Mutating a minibinder against ribosomal silencing factor RsfS

Target, RsfS: MNKTAEKQALIDKIVEAIQDVKGEDIMIFDLSNIENSVAETFVICSGNSNTQVAALAGSVEKKVRNELHDRPWHVEGAENAMWVLVDYVSVVVHIFQKQVREYYDIEELWGDAVITRIENE

Starting minibinder: MRIEKTQKRKIKKRRLKDKEKVAEAFAPALGVSTLLDSSDNVFVYYNPDTGRTLTVTFDDDDDDDDDYATVTLTYEYDD

A model of the two together, with the target as the first chain:
């Protein structure tokens, strides 16, 4: 399986894990068109509380581990669960409390990415 | 081997009122959270667990765009 298909499988499982815990406002930023980008893809979602943000992060780690046998290279922010980063190197998952997402507005900062919005159904 | 990548981002000029906030939005997004050093236009972040460094540099002299300024992101890491 080539690297592009492996990355897409990872993205798909991350989105599924987010949807399992009712994560909101799921967006996929394809950064491959941006020169010198460190990551190829951001997956961004929101939770309504620090408890839900923690649950979203746990869901992602568990599903990816169980179904793809992959572990994140680094996890940051889990202790206060306001903004959790789950780093799979090529794909970086960002899980925000809604008010923190609004405060930093990182979507604007990466607005030249190719953006896909995921429906919560 | 140490790798360096440089990327330029456009930000709305209104965000220049709080450059540290902008740097805080970029740094965790790129997996670096510890501020090592700062000046008026330069913020340096580090992650001791990954060895990554991010330097965020603001360019206040960009007169080419009425609404946007340029921020330069310099990433350094071992490969």
């Amino acid at each position: 399986m080539n690297k592009t298909a492996e990355k897409q499988a990872l993205i798909d499982k991350i989105v599924e894990a987010i949807q399992d815990v009712k994560g909101e406002d799921i967006m996929i930023f394809d950064l491959s068109n941006i020169e010198n980008s460190v990551a190829e893809t951001f997956v961004i979602c929101s939770g309504n509380s620090n408890t839900q943000v923690a649950a979203l992060a746990g869901s992602v780690e568990k599903k990816v581990r169980n179904e793809l046998h992959d572990r994140p290279w680094h996890v940051e922010g889990a202790e206060n669960a306001m903004w959790v980063l789950v780093d799979y190197v090529s794909v970086v998952v960002h899980i925000f409390q809604k008010q923190v997402r609004e405060y930093y507005d990182i979507e604007e900062l990466w607005g030249d990415a190719v953006i896909t919005r995921i429906e919560n159904e | 081997m140490r790798i360096e990548k440089t990327q330029k981002r456009k930000i709305k000029k209104r965000r220049l009122k709080d450059k540290e906030k902008v740097a805080e939005a970029f740094a965790p997004a790129l997996g670096v959270s510890t501020l090592l050093d700062s000046s008026d236009n330069v913020f340096v972040y580090y992650n001791p667990d990954t060895g990554r460094t991010l330097t965020v540099t603001f360019d206040d002299d960009d007169d080419d765009d009425d609404d946007y300024a340029t921020v330069t992101l310099t990433y350094e890491y071992d490969d």

Every effect described here was computed from predicted structures of the complex, and none has been checked by experiment.

Step 1. The first mutation was Pro28→Gly, in the binder's second helix, where the proline had rested against the target's Trp83. Predicted affinity increased greatly, and this became the current lead. Glycine only grazed Trp83, Leu85 and His94 on the target, but the neighboring binder residue, Ala29, now packed against the target's Trp110, while binder Arg9 lost that contact. Removing the proline ring probably relieved crowding or helix strain and let the helix settle closer.

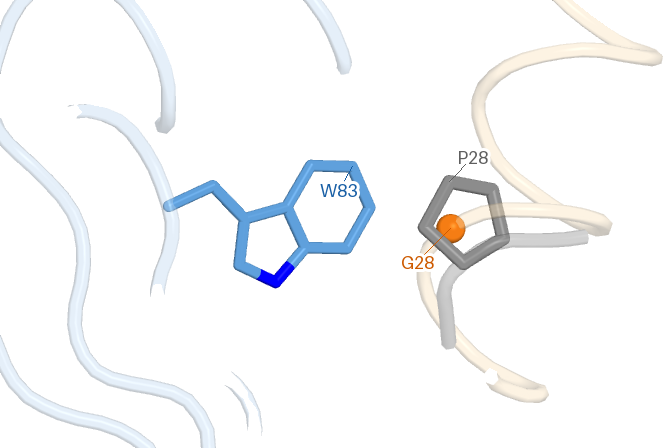
Pro28→Gly beside the target's Trp83, with the old side chain gray, the new one orange and target residues blue. Throughout, dashed lines are the polar contacts of just the one model drawn; the text goes by what most predictions agree on, which may be fewer bonds.

Step 2. Ala25→Phe enlarged a residue on the same helix that had packed against the target's Tyr104. The modelled interaction got much weaker, so alanine stayed. The ring reached Trp83, Tyr104, Ile106, Leu109 and Trp110 on the target, while binder Glu24 lost its packing on Tyr104. Touching more residues is not the same as fitting, and the ring was likely too bulky for this hydrophobic patch.

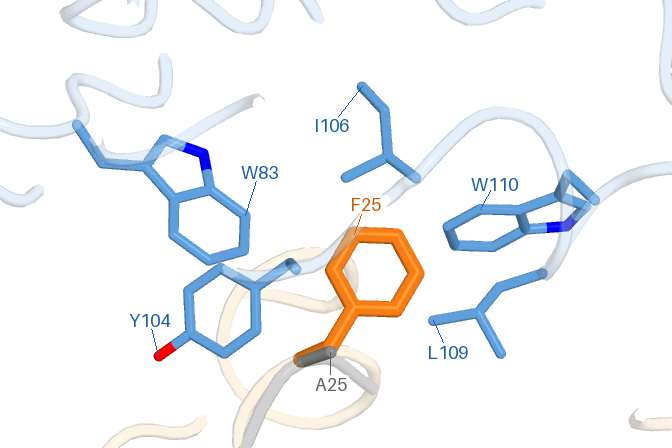
Ala25→Phe with the target's Trp83, Tyr104, Ile106, Leu109 and Trp110.

Step 3. Lys21→Ile in the second helix was paired with Val32→Tyr in a loop. The lysine had packed against the target's Tyr103 and Tyr104 and hydrogen-bonded to the Tyr103 backbone; the valine had only brushed the target's Glu76. The pair came out behind in the prediction and was dropped. Isoleucine kept the packing but could not make the hydrogen bond, and the new tyrosine found no lasting partner. The missing bond is a plausible cause, although either mutation could have been responsible.

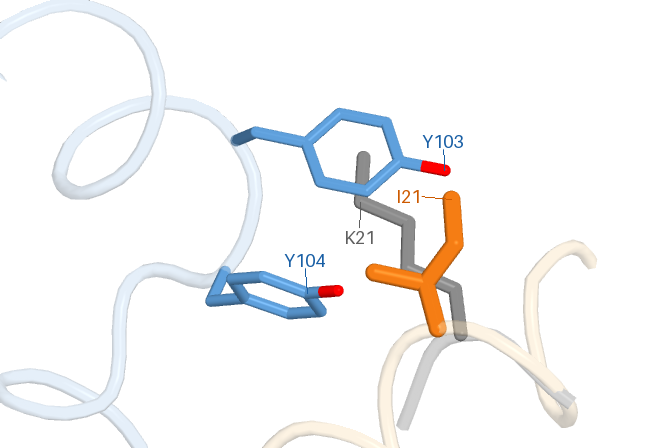
Lys21→Ile with the target's Tyr103 and Tyr104.

Step 4. Next came Ala29→Ser with Arg52→Ala. Ala29 had packed on the target's Trp110 and made a backbone hydrogen bond to its His94, while Arg52, on the fourth strand, had lain against the target's Trp73. Predicted affinity decreased, and the current lead was retained. Serine preserved both contacts and added packing on the target's Phe42 and a hydrogen bond to Trp110. However, Ala52 no longer reached Trp73, and the binder's first strand lost contacts with the target's Ile34 and Asn36. Those losses may have outweighed the gains.

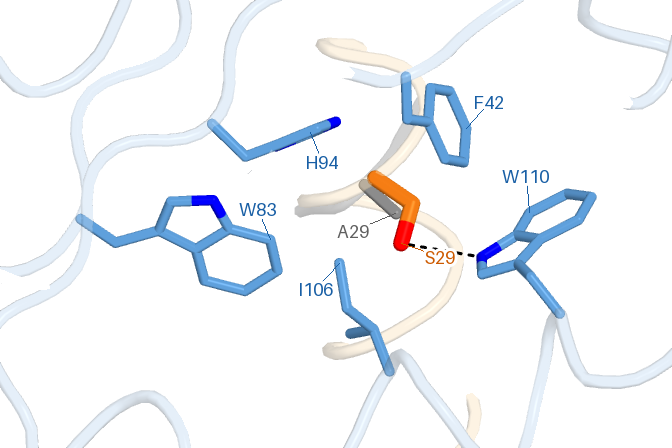
Ala29→Ser with the target's Phe42, Trp83, His94, Ile106 and Trp110.

Step 5. Arg9→Ile and Glu24→Ser replaced two charged residues. Arg9, on the first strand, had formed a salt bridge with the target's Asp112 and a hydrogen bond to its Leu109 backbone; Glu24, on the second helix, had packed on and hydrogen-bonded to the target's Tyr104. The combination was predicted to be neutral and was not kept. Ile9 packed on the target's Trp110, and Ser24 scarcely reached Tyr104. Perhaps the new hydrophobic contact offset the lost polar ones, or these had contributed little.

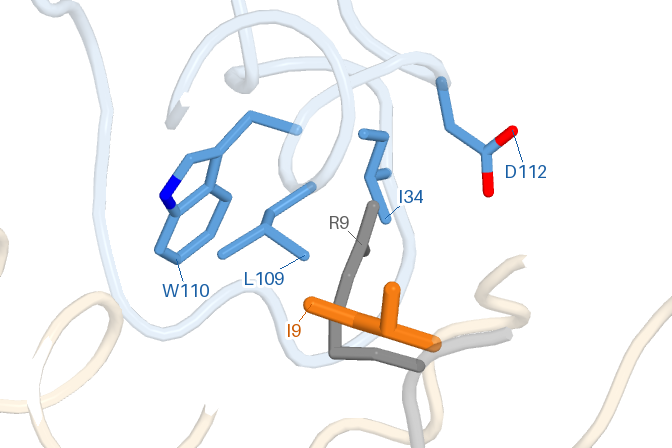
Arg9→Ile with the target's Ile34, Leu109, Trp110 and Asp112.

Step 6. Arg14→Phe was combined with Gly28→Leu. Arg14, in the first helix, had a salt bridge to the target's Glu108, and Gly28 lay just within reach of the target's Trp83, Leu85 and His94. The prediction rated the pair deleterious, leaving the current lead in place. Phe14 made no persistent contact, while Leu28 packed on the target's Trp83 and Tyr104. Together with step 1, this suggested limited room at position 28, though the lost salt bridge could also explain the result.

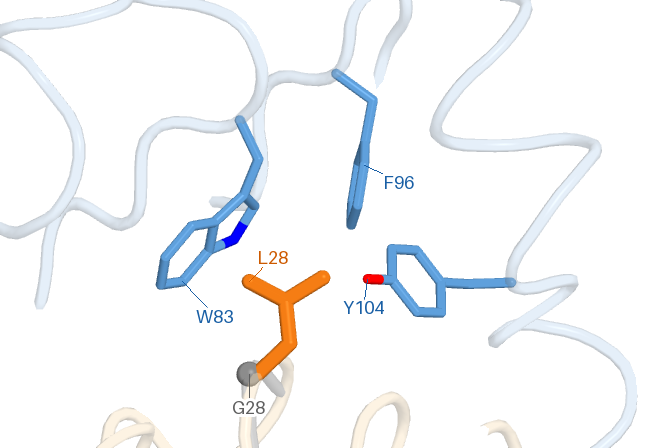
Gly28→Leu with the target's Trp83, Phe96 and Tyr104.

Step 7. The mutations were Arg15→Tyr in the first helix and Asn47→His in the third strand. On the target, Arg15 had hydrogen-bonded to the backbones of Tyr104 and Asp105, formed a salt bridge with Glu108 and packed on Leu109; Asn47 had hydrogen-bonded to His74 and Glu76. The modelled interaction weakened, and both were discarded. Tyr15 hydrogen-bonded to Asp105 and packed on Glu108 and Leu109, but had no charge for a salt bridge. His47 kept only the Glu76 bond. Both polar networks had thinned, so either might have been costly.

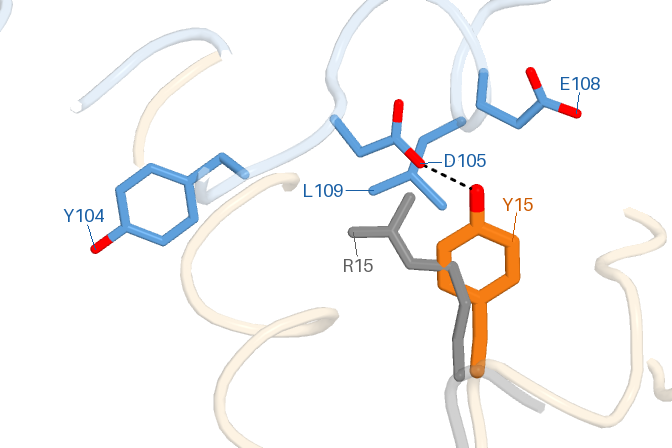
Arg15→Tyr with the target's Tyr104, Asp105, Glu108 and Leu109.

Step 8. Gln7→Met was tried with Arg52→Ser. Gln7, on the first strand, had packed on the target's Ile34 and hydrogen-bonded to its Glu35 backbone, and Arg52 had leaned on the target's Trp73. Predicted affinity was essentially unchanged, so neither was adopted. Methionine lay against the target's Asn36 and Ser37 instead, and Ser52 made no regular contact. Unless methionine compensated, the Trp73 contact was dispensable, which made it a less certain explanation for step 4.

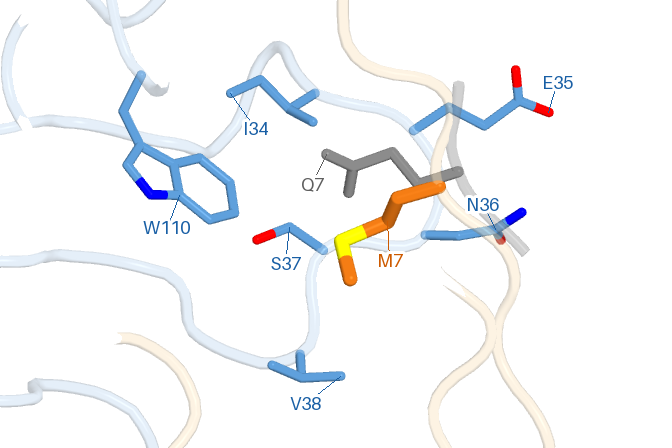
Gln7→Met with the target's Ile34, Glu35, Asn36, Ser37, Val38 and Trp110.

Step 9. Lys12→Arg changed a first-strand residue that had only skimmed the target's Glu108. The variant came out level in the prediction and was set aside. Arginine was just as marginal a contact, as might be expected from exchanging two long, positive side chains at the edge of an interface.

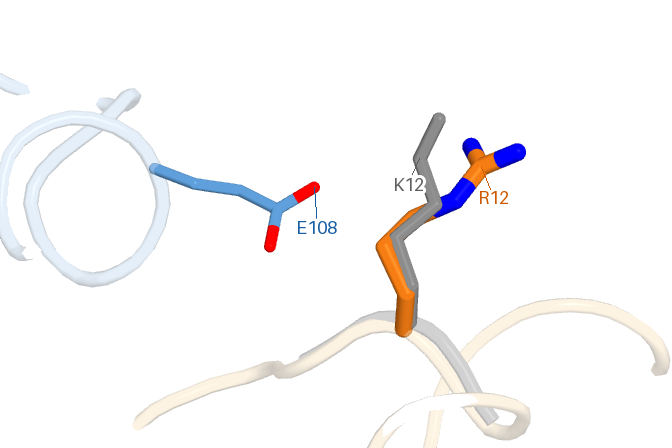
Lys12→Arg near the target's Glu108.

Step 10. Ser38→Lys altered a position on the binder's second strand that had no consistent contact with RsfS. The modelled interaction held steady, and serine was retained. Lysine found no partner either, presumably because the position lay outside the interface.

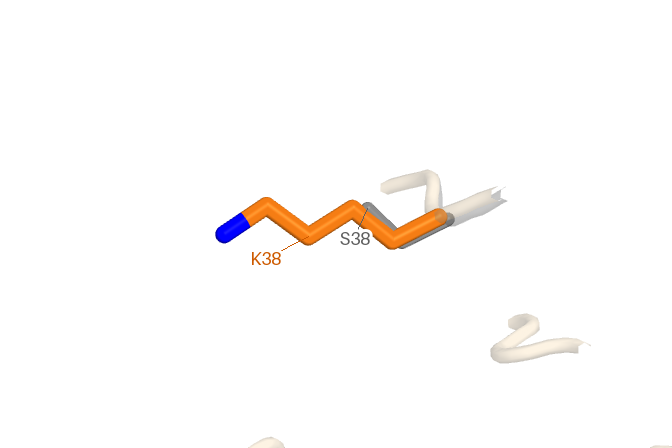
Ser38→Lys, with no target residue close enough to be drawn.

Step 11. Lys5→Gln replaced a first-strand residue that had packed against the target's Asn36. This was predicted to be neutral and was not carried forward. Glutamine made only glancing contact with the target's Asn36 and Val38, suggesting that the lysine's charge and packing had added little.

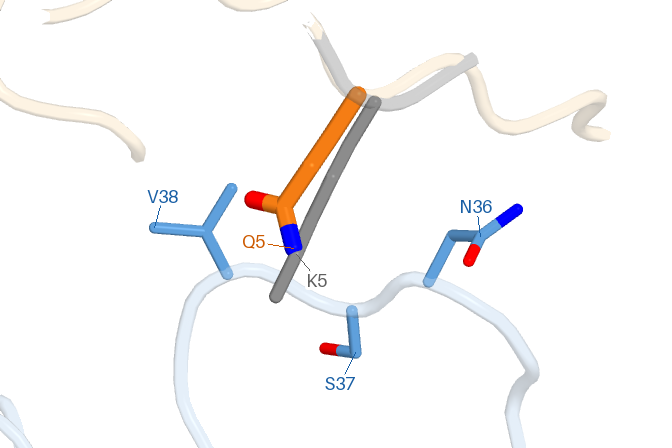
Lys5→Gln with the target's Asn36, Ser37 and Val38.

Step 12. Arg15→Glu came with Leu30→Tyr. Arg15 had engaged the target's Tyr104, Asp105, Glu108 and Leu109, and Leu30, in the second helix, had packed on the target's Trp110. Predicted affinity fell, and the current lead stood. Glu15 lost the arginine's contacts and put a negative charge near Asp105, while Tyr30 packed on the target's Val38 in place of Trp110. The binder's Arg14 salt bridge and Ala29 backbone hydrogen bond also disappeared. Charge repulsion likely contributed, but its effect could not be separated from that of Tyr30.

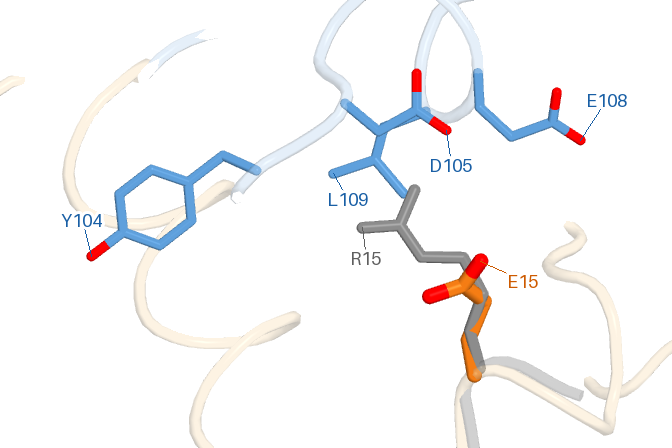
Arg15→Glu with the target's Tyr104, Asp105, Glu108 and Leu109.

Step 13. Lys21→His and Ala29→Glu both altered the second helix. Lys21 had contacted the target's Tyr103 and Tyr104, and Ala29 its His94 and Trp110. The design came out far behind in the prediction and was dropped. Histidine reproduced the lysine's contacts, including the hydrogen bond. Glu29 pressed against the target's Trp83, His94, Ile106 and Trp110, and hydrogen-bonded to the last of these. Burying a carboxylate among largely nonpolar side chains is costly, making glutamate the likelier, though unproven, cause.

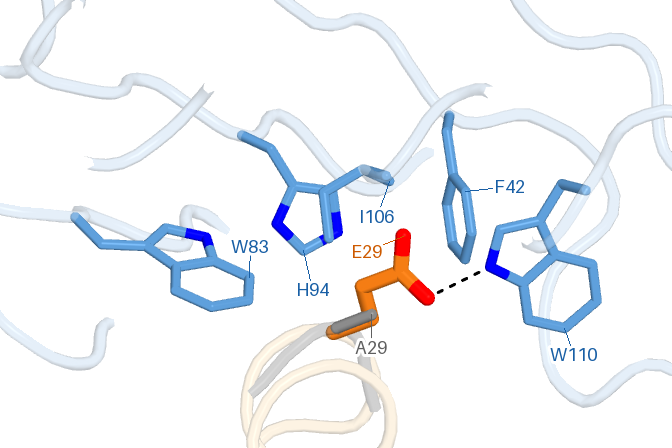
Ala29→Glu with the target's Phe42, Trp83, His94, Ile106 and Trp110.

Step 14. Ala29→Tyr and Leu30→Gln changed adjacent residues that had both packed on the target's Trp110. They were predicted to be deleterious and were not kept. Tyr29 contacted the target's Phe42, Ile44, Trp83, His94, Ile106 and Trp110, exchanging the backbone hydrogen bond to His94 for a bond to the Ile106 backbone. Gln30 touched the target only lightly. The tyrosine may have overfilled its pocket, or the loss of leucine's hydrophobic packing may have mattered more.

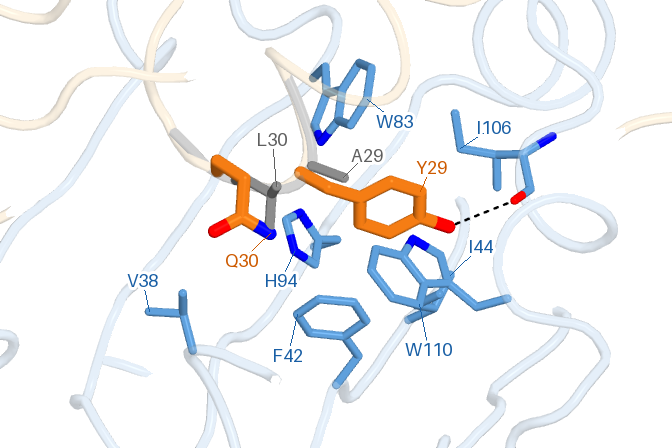
Ala29→Tyr and Leu30→Gln with the target's Val38, Phe42, Ile44, Trp83, His94, Ile106 and Trp110.

Step 15. Lys5→Ile was paired with Ala29→Ser. Lys5 had rested on the target's Asn36, and Ala29 had contacted its His94 and Trp110. The modelled interaction got stronger, and both mutations joined Gly28 in the current lead. Ile5 packed on the target's Asn36 and Val38, and binder Leu30 also reached Val38. Ser29 again kept the His94 bond, packed on the target's Phe42 and Trp110, and hydrogen-bonded to Trp110. A small hydroxyl and more nonpolar cover for Val38 both seemed to suit the site, but serine had also been in the losing pair of step 4, so neither mutation could be credited alone.

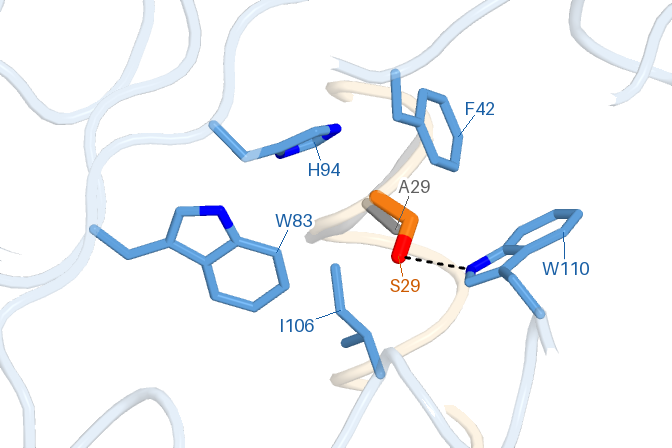
Ala29→Ser with the target's Phe42, Trp83, His94, Ile106 and Trp110.

Step 16. Thr6→Ile changed a first-strand residue that by now only brushed the target's Asn36. Predicted affinity stayed about the same, and threonine was retained. Isoleucine made similarly faint contact, probably leaving its extra hydrophobic surface unused.

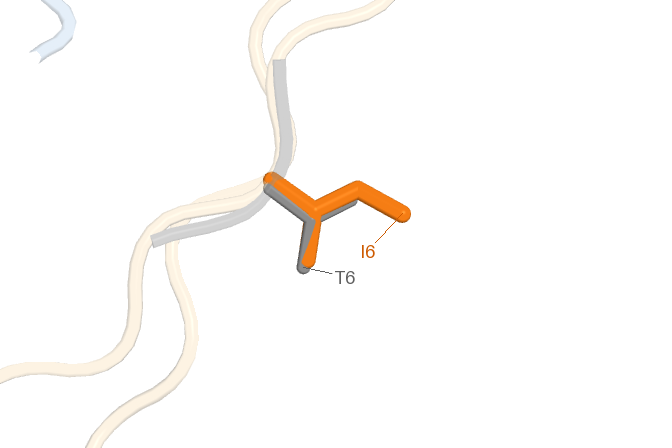
Thr6→Ile, with no target residue close enough to be drawn.

The best design overall was that of step 15, carrying Lys5→Ile, Pro28→Gly and Ala29→Ser. It came out far ahead of the starting binder in the prediction, with a confidently modelled interface.

Final minibinder: MRIEITQKRKIKKRRLKDKEKVAEAFAGSLGVSTLLDSSDNVFVYYNPDTGRTLTVTFDDDDDDDDDYATVTLTYEYDD

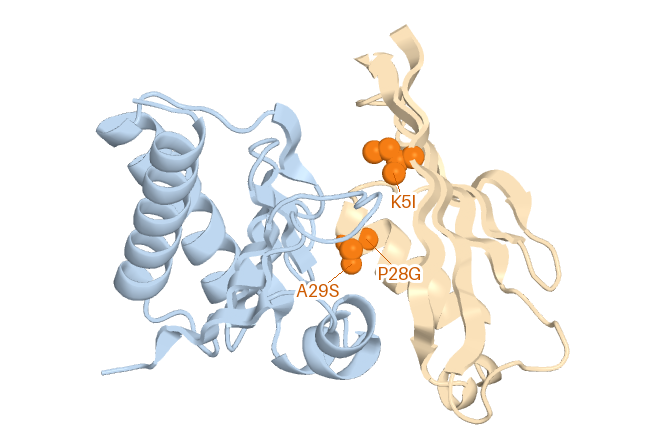
The final complex, with RsfS pale blue, the binder pale orange and the side chains that differ from the start as orange spheres.

Against RsfS, the predictions favor a helix that sits close to the target's Trp83, Tyr104, Leu109 and Trp110. On the binder, that means small residues at 25, 28 and 29 (alanine, glycine, and serine or alanine), with hydrophobic Phe26 and Leu30 against the target's Trp110. The evidence was clearest for positions 25 and 28, where single mutations were tested.

Around this core, the favored binder keeps Arg14 and Arg15 facing the target's acidic Glu108, Lys21 bonding to the target's Tyr103 backbone, and Asn47 bonding to the target's His74 and Glu76, with nonpolar Ile5 against the target's Val38. These preferences came from paired mutations and are less certain. Binder positions 6, 12 and 38 were indifferent to the substitutions tried. The predictions argue against proline at 28 and a bulky ring at 25 and, more tentatively, against large side chains at 28 or 29 and negative charge at 15 or 29.